# Mutating an antibody Fv against a PqqD family protein

The target is a PqqD family protein from Actinomycetes: MTMPYKLGQQFKFTQTEGGGVLLDLTKGEYWQLNELGALLVDRLSGGGLPRDVVEELAAAYPDSADRVDGDVRRLLDQLMGIGAIDHE

The starting Fv, numbered sequentially along each chain: VH: EVQLVQSGAEVKKPGDSLKISCKGSGYTFTDYAVGWVRQKPGKGLEWMGIIGPVGSMTRYSPSSLGQVSISVDKSISTAYLQWSSLKASDTAMYYCARYGSDERSFLIEYYIDYWGQGTLVTVSS VL: QSVLTQPPSVSAAPGQKVTISCSGSNSIIASNYVSWYQQLPETAPKLLIYEDNKRPSGIPDRFSGSKSGTSATLGITGLQTGDEADYYCGTWDISRNRLVFGTGTKVTVL

Backbone model:
């Protein structure tokens, strides 16, 4: 949570009206993100730390603050598992 | 109030073509992914495939890819499962499935929130 | 090989508790939400649990879901004869974009 990530070279992130899309240009496979998932990917692509995004979301959604850290960690695991992000 | 009503039971021979249907009602059909699950006699549930909302991409299980076709007709809120040439091993109960997802999930993850009543397909000579 | 393994059967007397495990590889259960489905004899399945532990409207709270590591568990307390059914776990495998079902568990009420 305290290390920067970068988008895999074969992936393209595109924002959409309701969130975003990650496209694996090599396989032609894609995954849909909601608005908050798109926010996370955008922040990470800009060099932002996951901890800072967790803090931002917890402040914006105080009733859900205690689950935001877990939700972000789960998303990071999913994105690493498909190869969309890696540590840098 | 959400209902998925499937076409009636079918008795077919190997080599026959077949198209079974699933009509959705009580919701906005194009807002939800829909797909098919089969259950061979005495066996468990086997996922066959999904077609996403708004004319979106179709995904098949490895065993279904190239064997069946999933499609929708949005104008009549109906999904289809179609074979060009049935085999005896296609004998099964076929369930239509509507997919839910948590709109707050960062990546979309599907689960089946409503099931059709099933269509029994029997393929024998 | 995306396989979710469940015990073939469990049984208990009315009023007792049963648990049903659902096990997969480290990535499939750990990284993805788990859902549970009930199939009463000769009927279509229905959703019991989604997103690991949430109940849809109309499902009594004696049905519960939990997850630890690579294993998910469905719990049924206050077992009733009407709970005699087959139970399946399921997960949307995000890495492969497909739904995977467990092998199924028959619950018998003694």
């Amino acid at each position: 949570m305290t290390m920067p990530y970068k988008l895999g070279q074969q992936f393209k992130f595109t924002q959409t009206e309701g969130g975003g899309v990650l496209l694996d240009l090599t396989k032609g496979e894609y995954w849909q993100l909601n608005e908050l998932g798109a926010l996370l990917v955008d922040r990470l692509s800009g060099g932002g730390l996951p901890r800072d995004v967790v803090e931002e979301l917890a402040a914006a959604y105080p009733d859900s603050a205690d689950r935001v850290d877990g939700d972000v960690r789960r998303l990071l695991d999913q994105l690493m598992g498909i190869g969309a992000i890696d540590h840098e | 109030e959400v209902q998925l009503v499937q076409s009636g039971a079918e008795v077919k021979k190997p080599g026959d073509s077949l198209k079974i249907s699933c009509k959705g009602s009580g919701y906005t059909f194009t807002d939800y992914a829909v797909g098919w699950v089969r259950q061979k006699p005495g066996k468990g549930l086997e996922w066959m495939g999904i077609i996403g909302p708004v004319g979106s991409m179709t995904r098949y299980s490895p065993s279904s890819l190239g064997q069946v076709s999933i499609s929708v007709d949005k104008s009549i809120s109906t999904a289809y499962l179609q074979w060009s040439s049935l085999k005896a091993s296609d004998t099964a109960m076929y369930y239509c499935a509507r997919y839910g997802s948590d709109e707050r999930s960062f990546l979309i993850e599907y689960y089946i929130d409503y099931w059709g009543q099933g269509t029994l397909v029997t393929v024998s000579s | 090989q995306s396989v979710l393994t469940q015990p073939p059967s469990v049984s208990a007397a009315p009023g007792q508790k049963v648990t049903i495990s659902c096990s997969g590889s480290n990535s499939i259960i750990a990284s993805n939400y788990v859902s549970w489905y009930q199939q009463l004899p000769e009927t279509a399945p229905k959703l019991l649990i989604y997103e690991d532990n949430k109940r849809p409207s109309g499902i009594p709270d004696r049905f519960s879901g939990s997850k630890s590591g690579t294993s998910a568990t469905l719990g049924i307390t206050g077992l009733q004869t009407g709970d005699e059914a087959d139970y399946y776990c399921g997960t949307w495998d995000i890495s492969r974009n497909r739904l995977v079902f467990g092998t199924g568990t028959k619950v018998t009420v003694l």

All structures and binding outcomes here are computed predictions, not measurements.

## 1. Heavy-chain Y110W

Y110W in CDR-H3 leaves predicted affinity about the same. Tyrosine and tryptophan both only graze target Gln32, so the larger ring seems to add little. The starting design stays the parent.

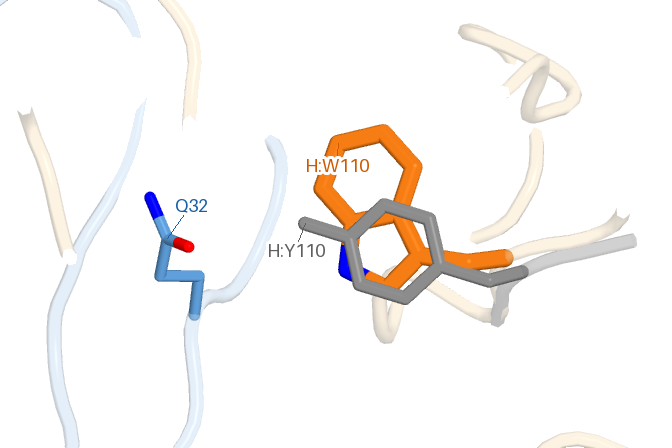
Heavy-chain Y110W beside target Gln32, with the old side chain gray, the new one orange and target residues blue. These views use one predicted model apiece and draw its polar contacts as dashes; the discussion ignores those that don't recur across predictions.

## 2. Light-chain S31N

S31N in CDR-L1 makes no appreciable difference to predicted binding and is not kept. Either residue forms backbone hydrogen bonds with target Arg74 and Gln78, which may explain why the swap is tolerated.

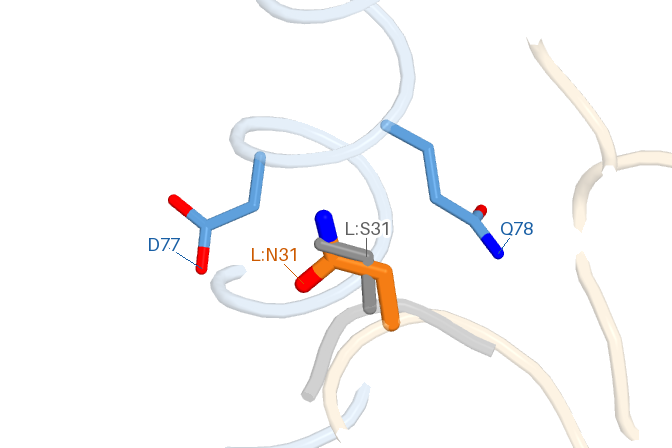
Light-chain S31N with target Asp77 and Gln78.

## 3. Heavy-chain S105G + I108V, light-chain I94S

S105G + I108V + I94S is predicted to impair binding severely, and the variant cannot be placed reliably on the target. In the parent, heavy-chain Ser105 and Ile108 make backbone hydrogen bonds with target Asn34 and Gln32, respectively, while light-chain Ile94 rests against target Trp31 and Gln78. Smaller side chains and a flexible glycine could loosen these loops, but no single mutation can be blamed.

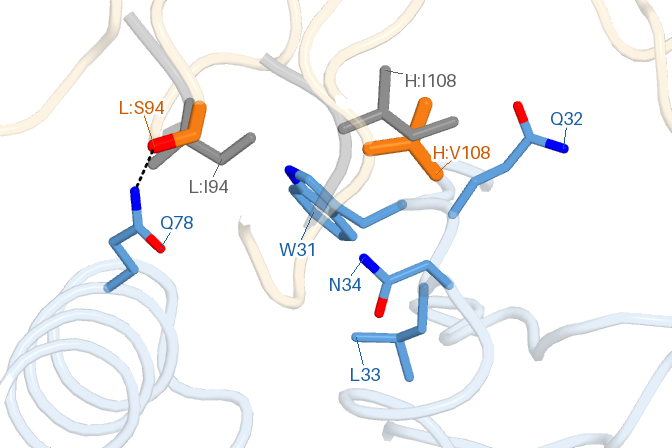
Light-chain I94S and heavy-chain I108V with target Trp31 to Asn34 and Gln78.

## 4. Light-chain Y33F

Predicted affinity is higher with Y33F, which becomes the parent. The CDR-L1 ring lies against target Arg74 with or without its hydroxyl. The differences appear in CDR-H3: heavy-chain Arg104 gains packing and a salt bridge with target Asp71, and heavy-chain Leu107 trades target Gln78 for Trp31. The benefit may therefore be indirect, through how that loop settles.

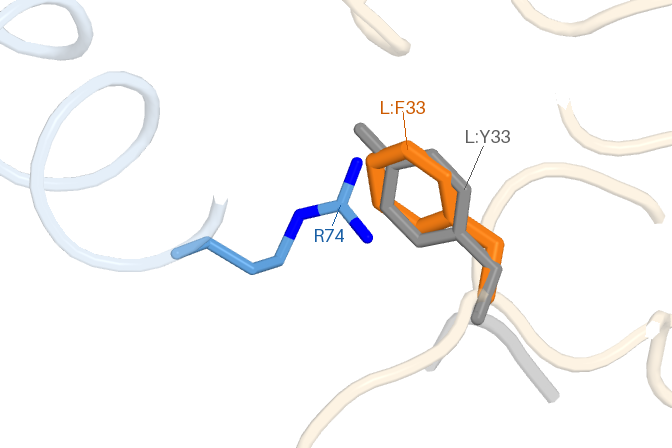
Light-chain Y33F with target Arg74.

## 5. Heavy-chain F106I, light-chain F33D

F106I + F33D gives much lower predicted affinity, with no dependable bound arrangement. The parent's heavy-chain Phe106 nestles among the target's helical residues Leu36, Gly37, Asp71, Val72 and Leu75. Branched isoleucine may fit there poorly, and aspartate offers target Arg74 no flat face to lie on. Either loss could be responsible.

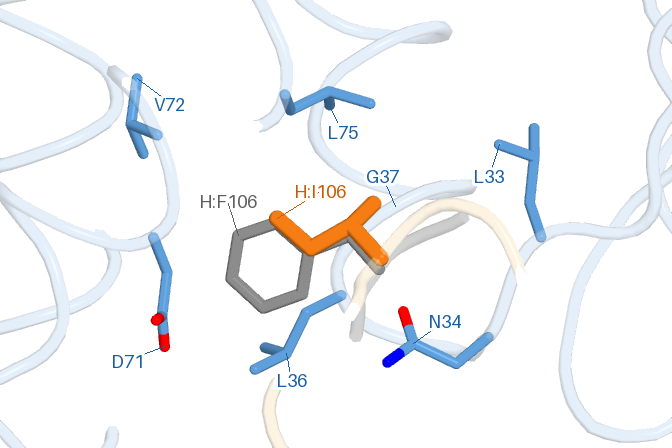
Heavy-chain F106I with target residues including Leu36, Gly37, Asp71, Val72 and Leu75.

## 6. Light-chain F33Y + I94V + N97Q

Together, F33Y + I94V + N97Q are predicted to impair binding. In CDR-L3, Val94 loses isoleucine's contact with target Gln78, while Gln97 keeps the hydrogen bonds to target Glu29 and Tyr30 but stops packing against Glu29. Heavy-chain Arg104 also loses its packing against target Asp71. Undoing Y33F plausibly contributes, though the effects are not separated.

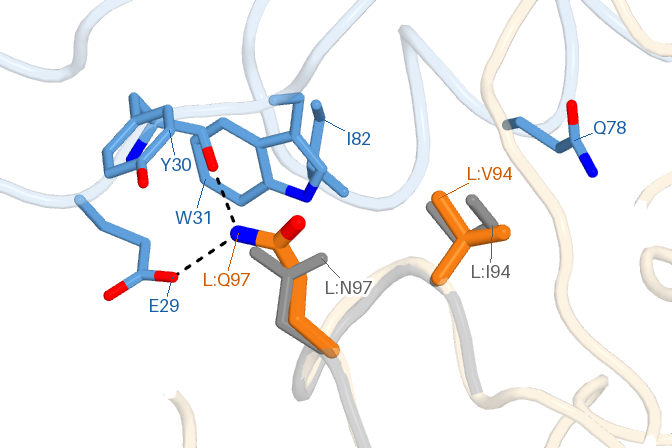
Light-chain I94V + N97Q with target Glu29, Tyr30, Trp31, Gln78 and Ile82.

## 7. Heavy-chain R104Q + S105T, light-chain N97R

Predicted affinity is far lower for R104Q + S105T + N97R, and no convincing complex emerges. Neutral glutamine cannot reproduce the salt bridge to target Asp71, and arginine may be too long for asparagine's hydrogen bonds along the target strand. Threonine's extra methyl near target Asn34 could matter too.

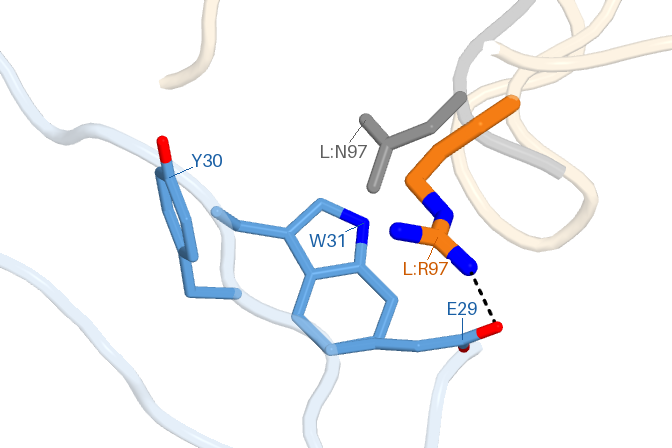
Light-chain N97R with target Glu29, Tyr30 and Trp31.

## 8. Heavy-chain R59S, light-chain I94L

R59S + I94L lowers predicted affinity sharply. In CDR-H2, Arg59 forms a salt bridge with target Glu29 and a hydrogen bond to the backbone of target Tyr30. Serine makes neither, and light-chain Asn97 also loses its bond to Glu29. Because light-chain Leu94 retains isoleucine's contacts, R59S is the likelier cause, although it is not tested alone.

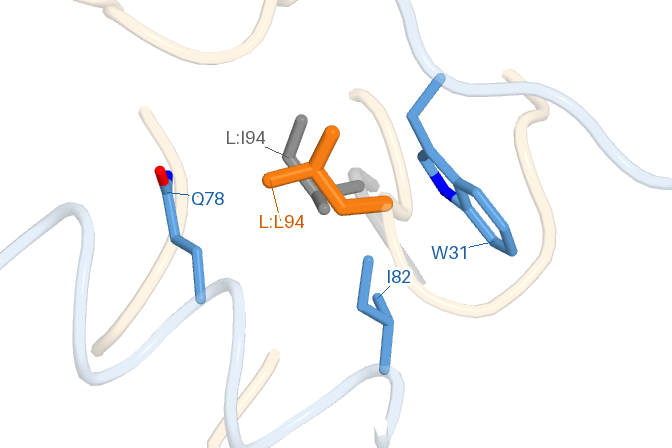
Light-chain I94L with target Trp31, Gln78 and Ile82.

## 9. Heavy-chain F106Y, light-chain I94V

F106Y + I94V is predicted to improve binding, and both mutations join Y33F in the parent. Heavy-chain Tyr106 keeps the backbone bond with target Asn34 and most of the ring's packing, losing target Val72. Light-chain Val94 keeps its backbone bond to target Trp31 but leaves Gln78, and heavy-chain Leu107 loses target Leu75 and Leu79. These losses do not explain the gain, and neither mutation can take sole credit.

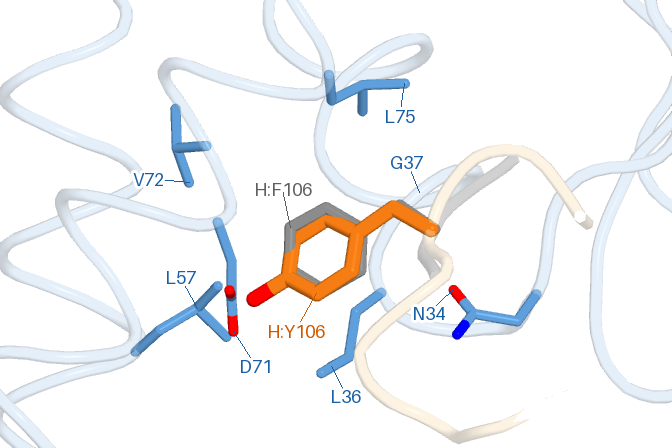
Heavy-chain F106Y with target residues including Asn34, Leu36, Leu57, Asp71 and Leu75.

## 10. Light-chain F33E

With F33E, predicted affinity is lower. Glutamate still lies against target Arg74 and adds a salt bridge to it, but heavy-chain Arg104 loses its packing and salt bridge with target Asp71. The new charge pair apparently fails to repay that loss and the cost of shedding water from a carboxylate.

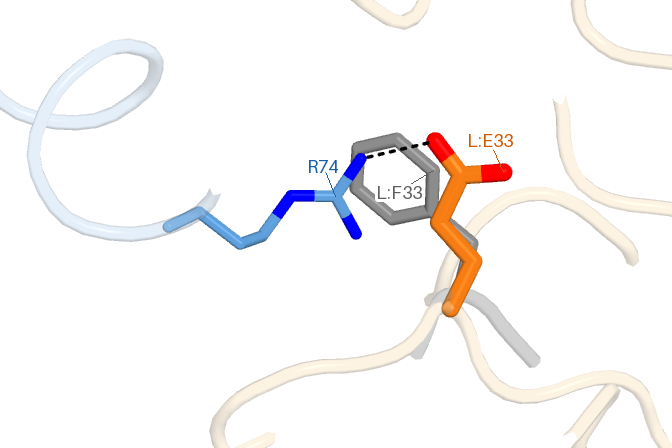
Light-chain F33E with target Arg74.

## 11. Heavy-chain Y106L + E109Q

Y106L + E109Q is predicted to impair binding. Heavy-chain Leu106 reaches the same target residues as tyrosine. Heavy-chain Gln109, however, only brushes target Arg74 and Gln78, where glutamate makes a salt bridge and a hydrogen bond, respectively. The missing charge is the more visible explanation, though losing the ring may also count.

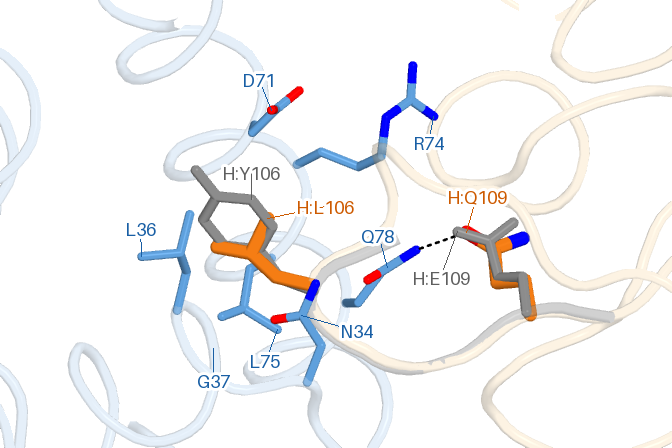
Heavy-chain Y106L + E109Q with target residues including Leu36, Asp71, Arg74 and Gln78.

## 12. Light-chain N97E

N97E alone makes predicted affinity much lower. Contact with target Trp31 survives, but the hydrogen bonds to target Glu29 and the Tyr30 backbone disappear. Asparagine's amide can donate hydrogen bonds, whereas a charged carboxylate cannot and probably repels Glu29.

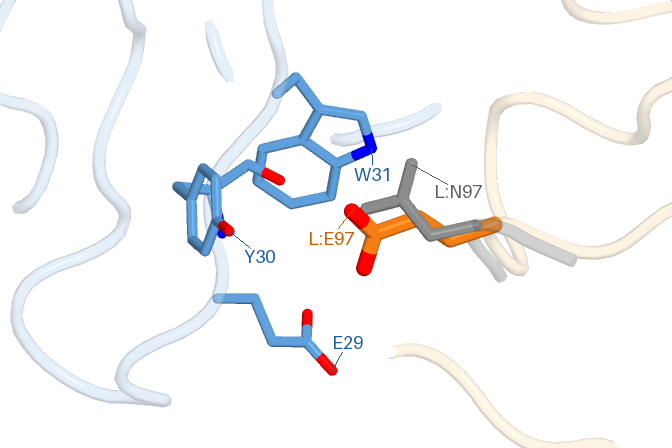
Light-chain N97E with target Glu29, Tyr30 and Trp31.

## 13. Heavy-chain L107F

A large drop in predicted affinity follows L107F. Leucine touches target Trp31 and Leu33, and phenylalanine additionally reaches Leu75, Gln78, Leu79 and Ile82. Meanwhile, heavy-chain Glu103 and Tyr110 lose their hydrogen bonds to target Asn34 and Gln32, respectively. The bulkier ring may push the rest of CDR-H3 out of position, so more contact need not mean a better fit.

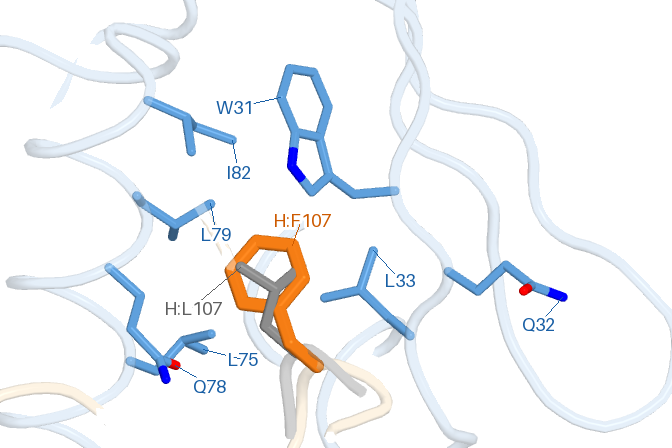
Heavy-chain L107F with target Trp31 to Leu33, Leu75, Gln78, Leu79 and Ile82.

## 14. Heavy-chain Y106R + L107K, light-chain V94I

Y106R + L107K + V94I is predicted to impair binding greatly, leaving the Fv's placement uncertain. The parent's heavy-chain Tyr106 and Leu107 cover a largely nonpolar target surface that includes Trp31, Leu33, Leu36 and Leu75. Burying positive charges there is probably costly. V94I restores a residue found in earlier parents and is a less likely cause.

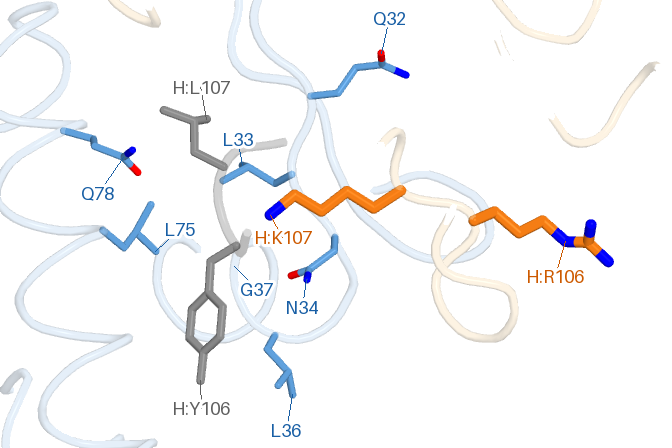
Heavy-chain Y106R + L107K laid onto the parent's pose, with target residues including Leu33, Leu36 and Leu75.

## 15. Heavy-chain G52N + Y110W, light-chain S31N

Predicted affinity is higher with G52N + Y110W + S31N, and all three are carried forward. Asn52 in CDR-H2 just reaches target Gln32, where glycine has no lasting contact. Heavy-chain Trp110 grazes the same residue, giving up the hydrogen bond that tyrosine makes in this parent. Light-chain Asn31 keeps the backbone bond to target Gln78.

These contacts do not account for the improvement. Y110W and S31N are each neutral in the starting design, but the background has changed, so the gain could come from G52N or from the combination.

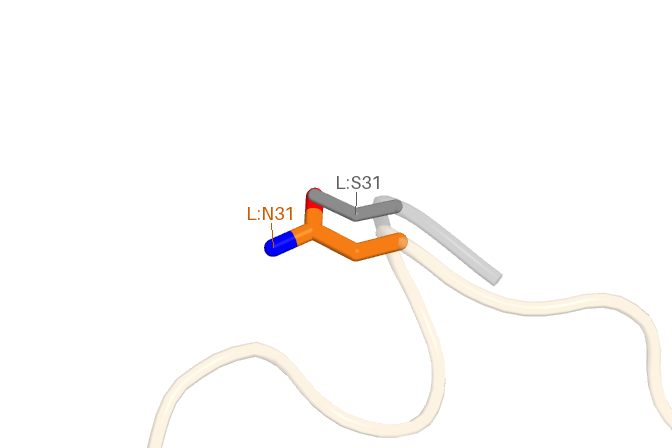
Light-chain S31N, with no target residue near enough to be drawn.

## 16. Heavy-chain R104Y + Y106L

R104Y + Y106L has far lower predicted affinity than the parent. Heavy-chain Tyr104 still lies against target Arg67 and Asp71 and removes the like-charge pairing with Arg67, but it forfeits the salt bridge to Asp71. Heavy-chain Leu106 again preserves tyrosine's contacts. The lost bridge is a plausible cause, yet both variants containing Y106L fare worse, so leucine may share the blame.

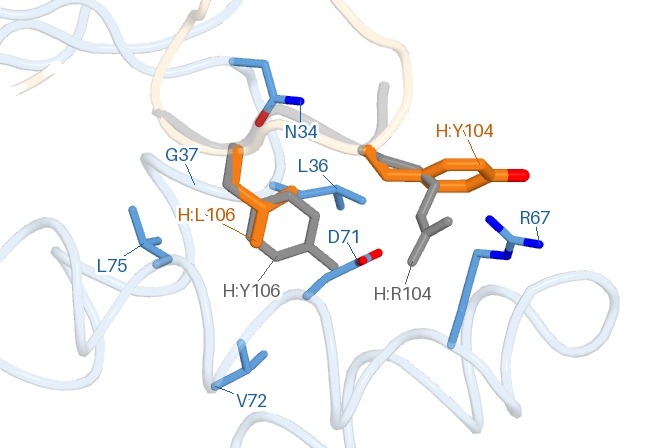
Heavy-chain R104Y + Y106L with target residues including Asn34, Leu36, Arg67, Asp71 and Leu75.

## The resulting design and what the target wants

The best design is variant 15, with much higher predicted affinity than the start and a confidently modelled interface. It carries heavy-chain G52N + F106Y + Y110W and light-chain S31N + Y33F + I94V.

Its sequence: VH: EVQLVQSGAEVKKPGDSLKISCKGSGYTFTDYAVGWVRQKPGKGLEWMGIINPVGSMTRYSPSSLGQVSISVDKSISTAYLQWSSLKASDTAMYYCARYGSDERSYLIEWYIDYWGQGTLVTVSS VL: QSVLTQPPSVSAAPGQKVTISCSGSNSIIANNFVSWYQQLPETAPKLLIYEDNKRPSGIPDRFSGSKSGTSATLGITGLQTGDEADYYCGTWDVSRNRLVFGTGTKVTVL

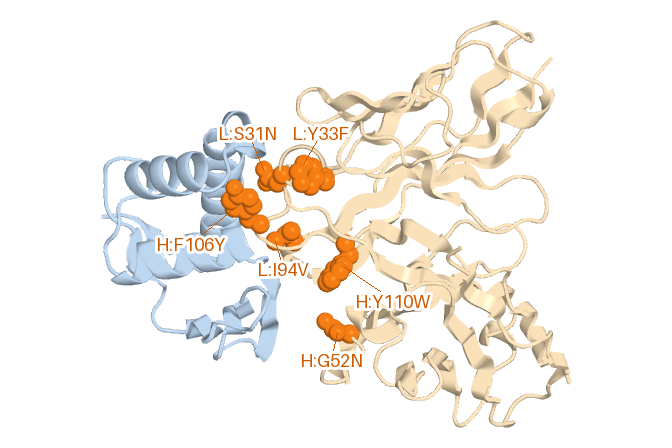
The whole final complex, with the target pale blue, the binder pale orange and side chains that differ from the start as orange spheres.

The predictions favor a CDR-H3 that makes backbone hydrogen bonds with target Gln32 and Asn34 while covering the nonpolar surface between strand and helices. On the heavy chain, that means an aromatic ring at 106, leucine rather than phenylalanine at 107, and probably keeping Ser105 and Ile108, which are only changed in combinations.

Around this core, they favor heavy-chain Arg59, Arg104 and Glu109 paired with target Glu29, Asp71 and Arg74, respectively. On the light chain, they favor phenylalanine at 33 against target Arg74 and a compact hydrogen-bond donor, asparagine, at 97 beside target Glu29 and Tyr30. Valine or isoleucine at light-chain 94 preserves the backbone bond to target Trp31.

The changes to avoid are acidic residues at light-chain 33 or 97, extra bulk at heavy-chain 107 and, judging from combined mutations, positive charges in the nonpolar core or removal of the existing salt bridges. A new contact is worth weighing against whatever the rest of the modelled interface gives up for it.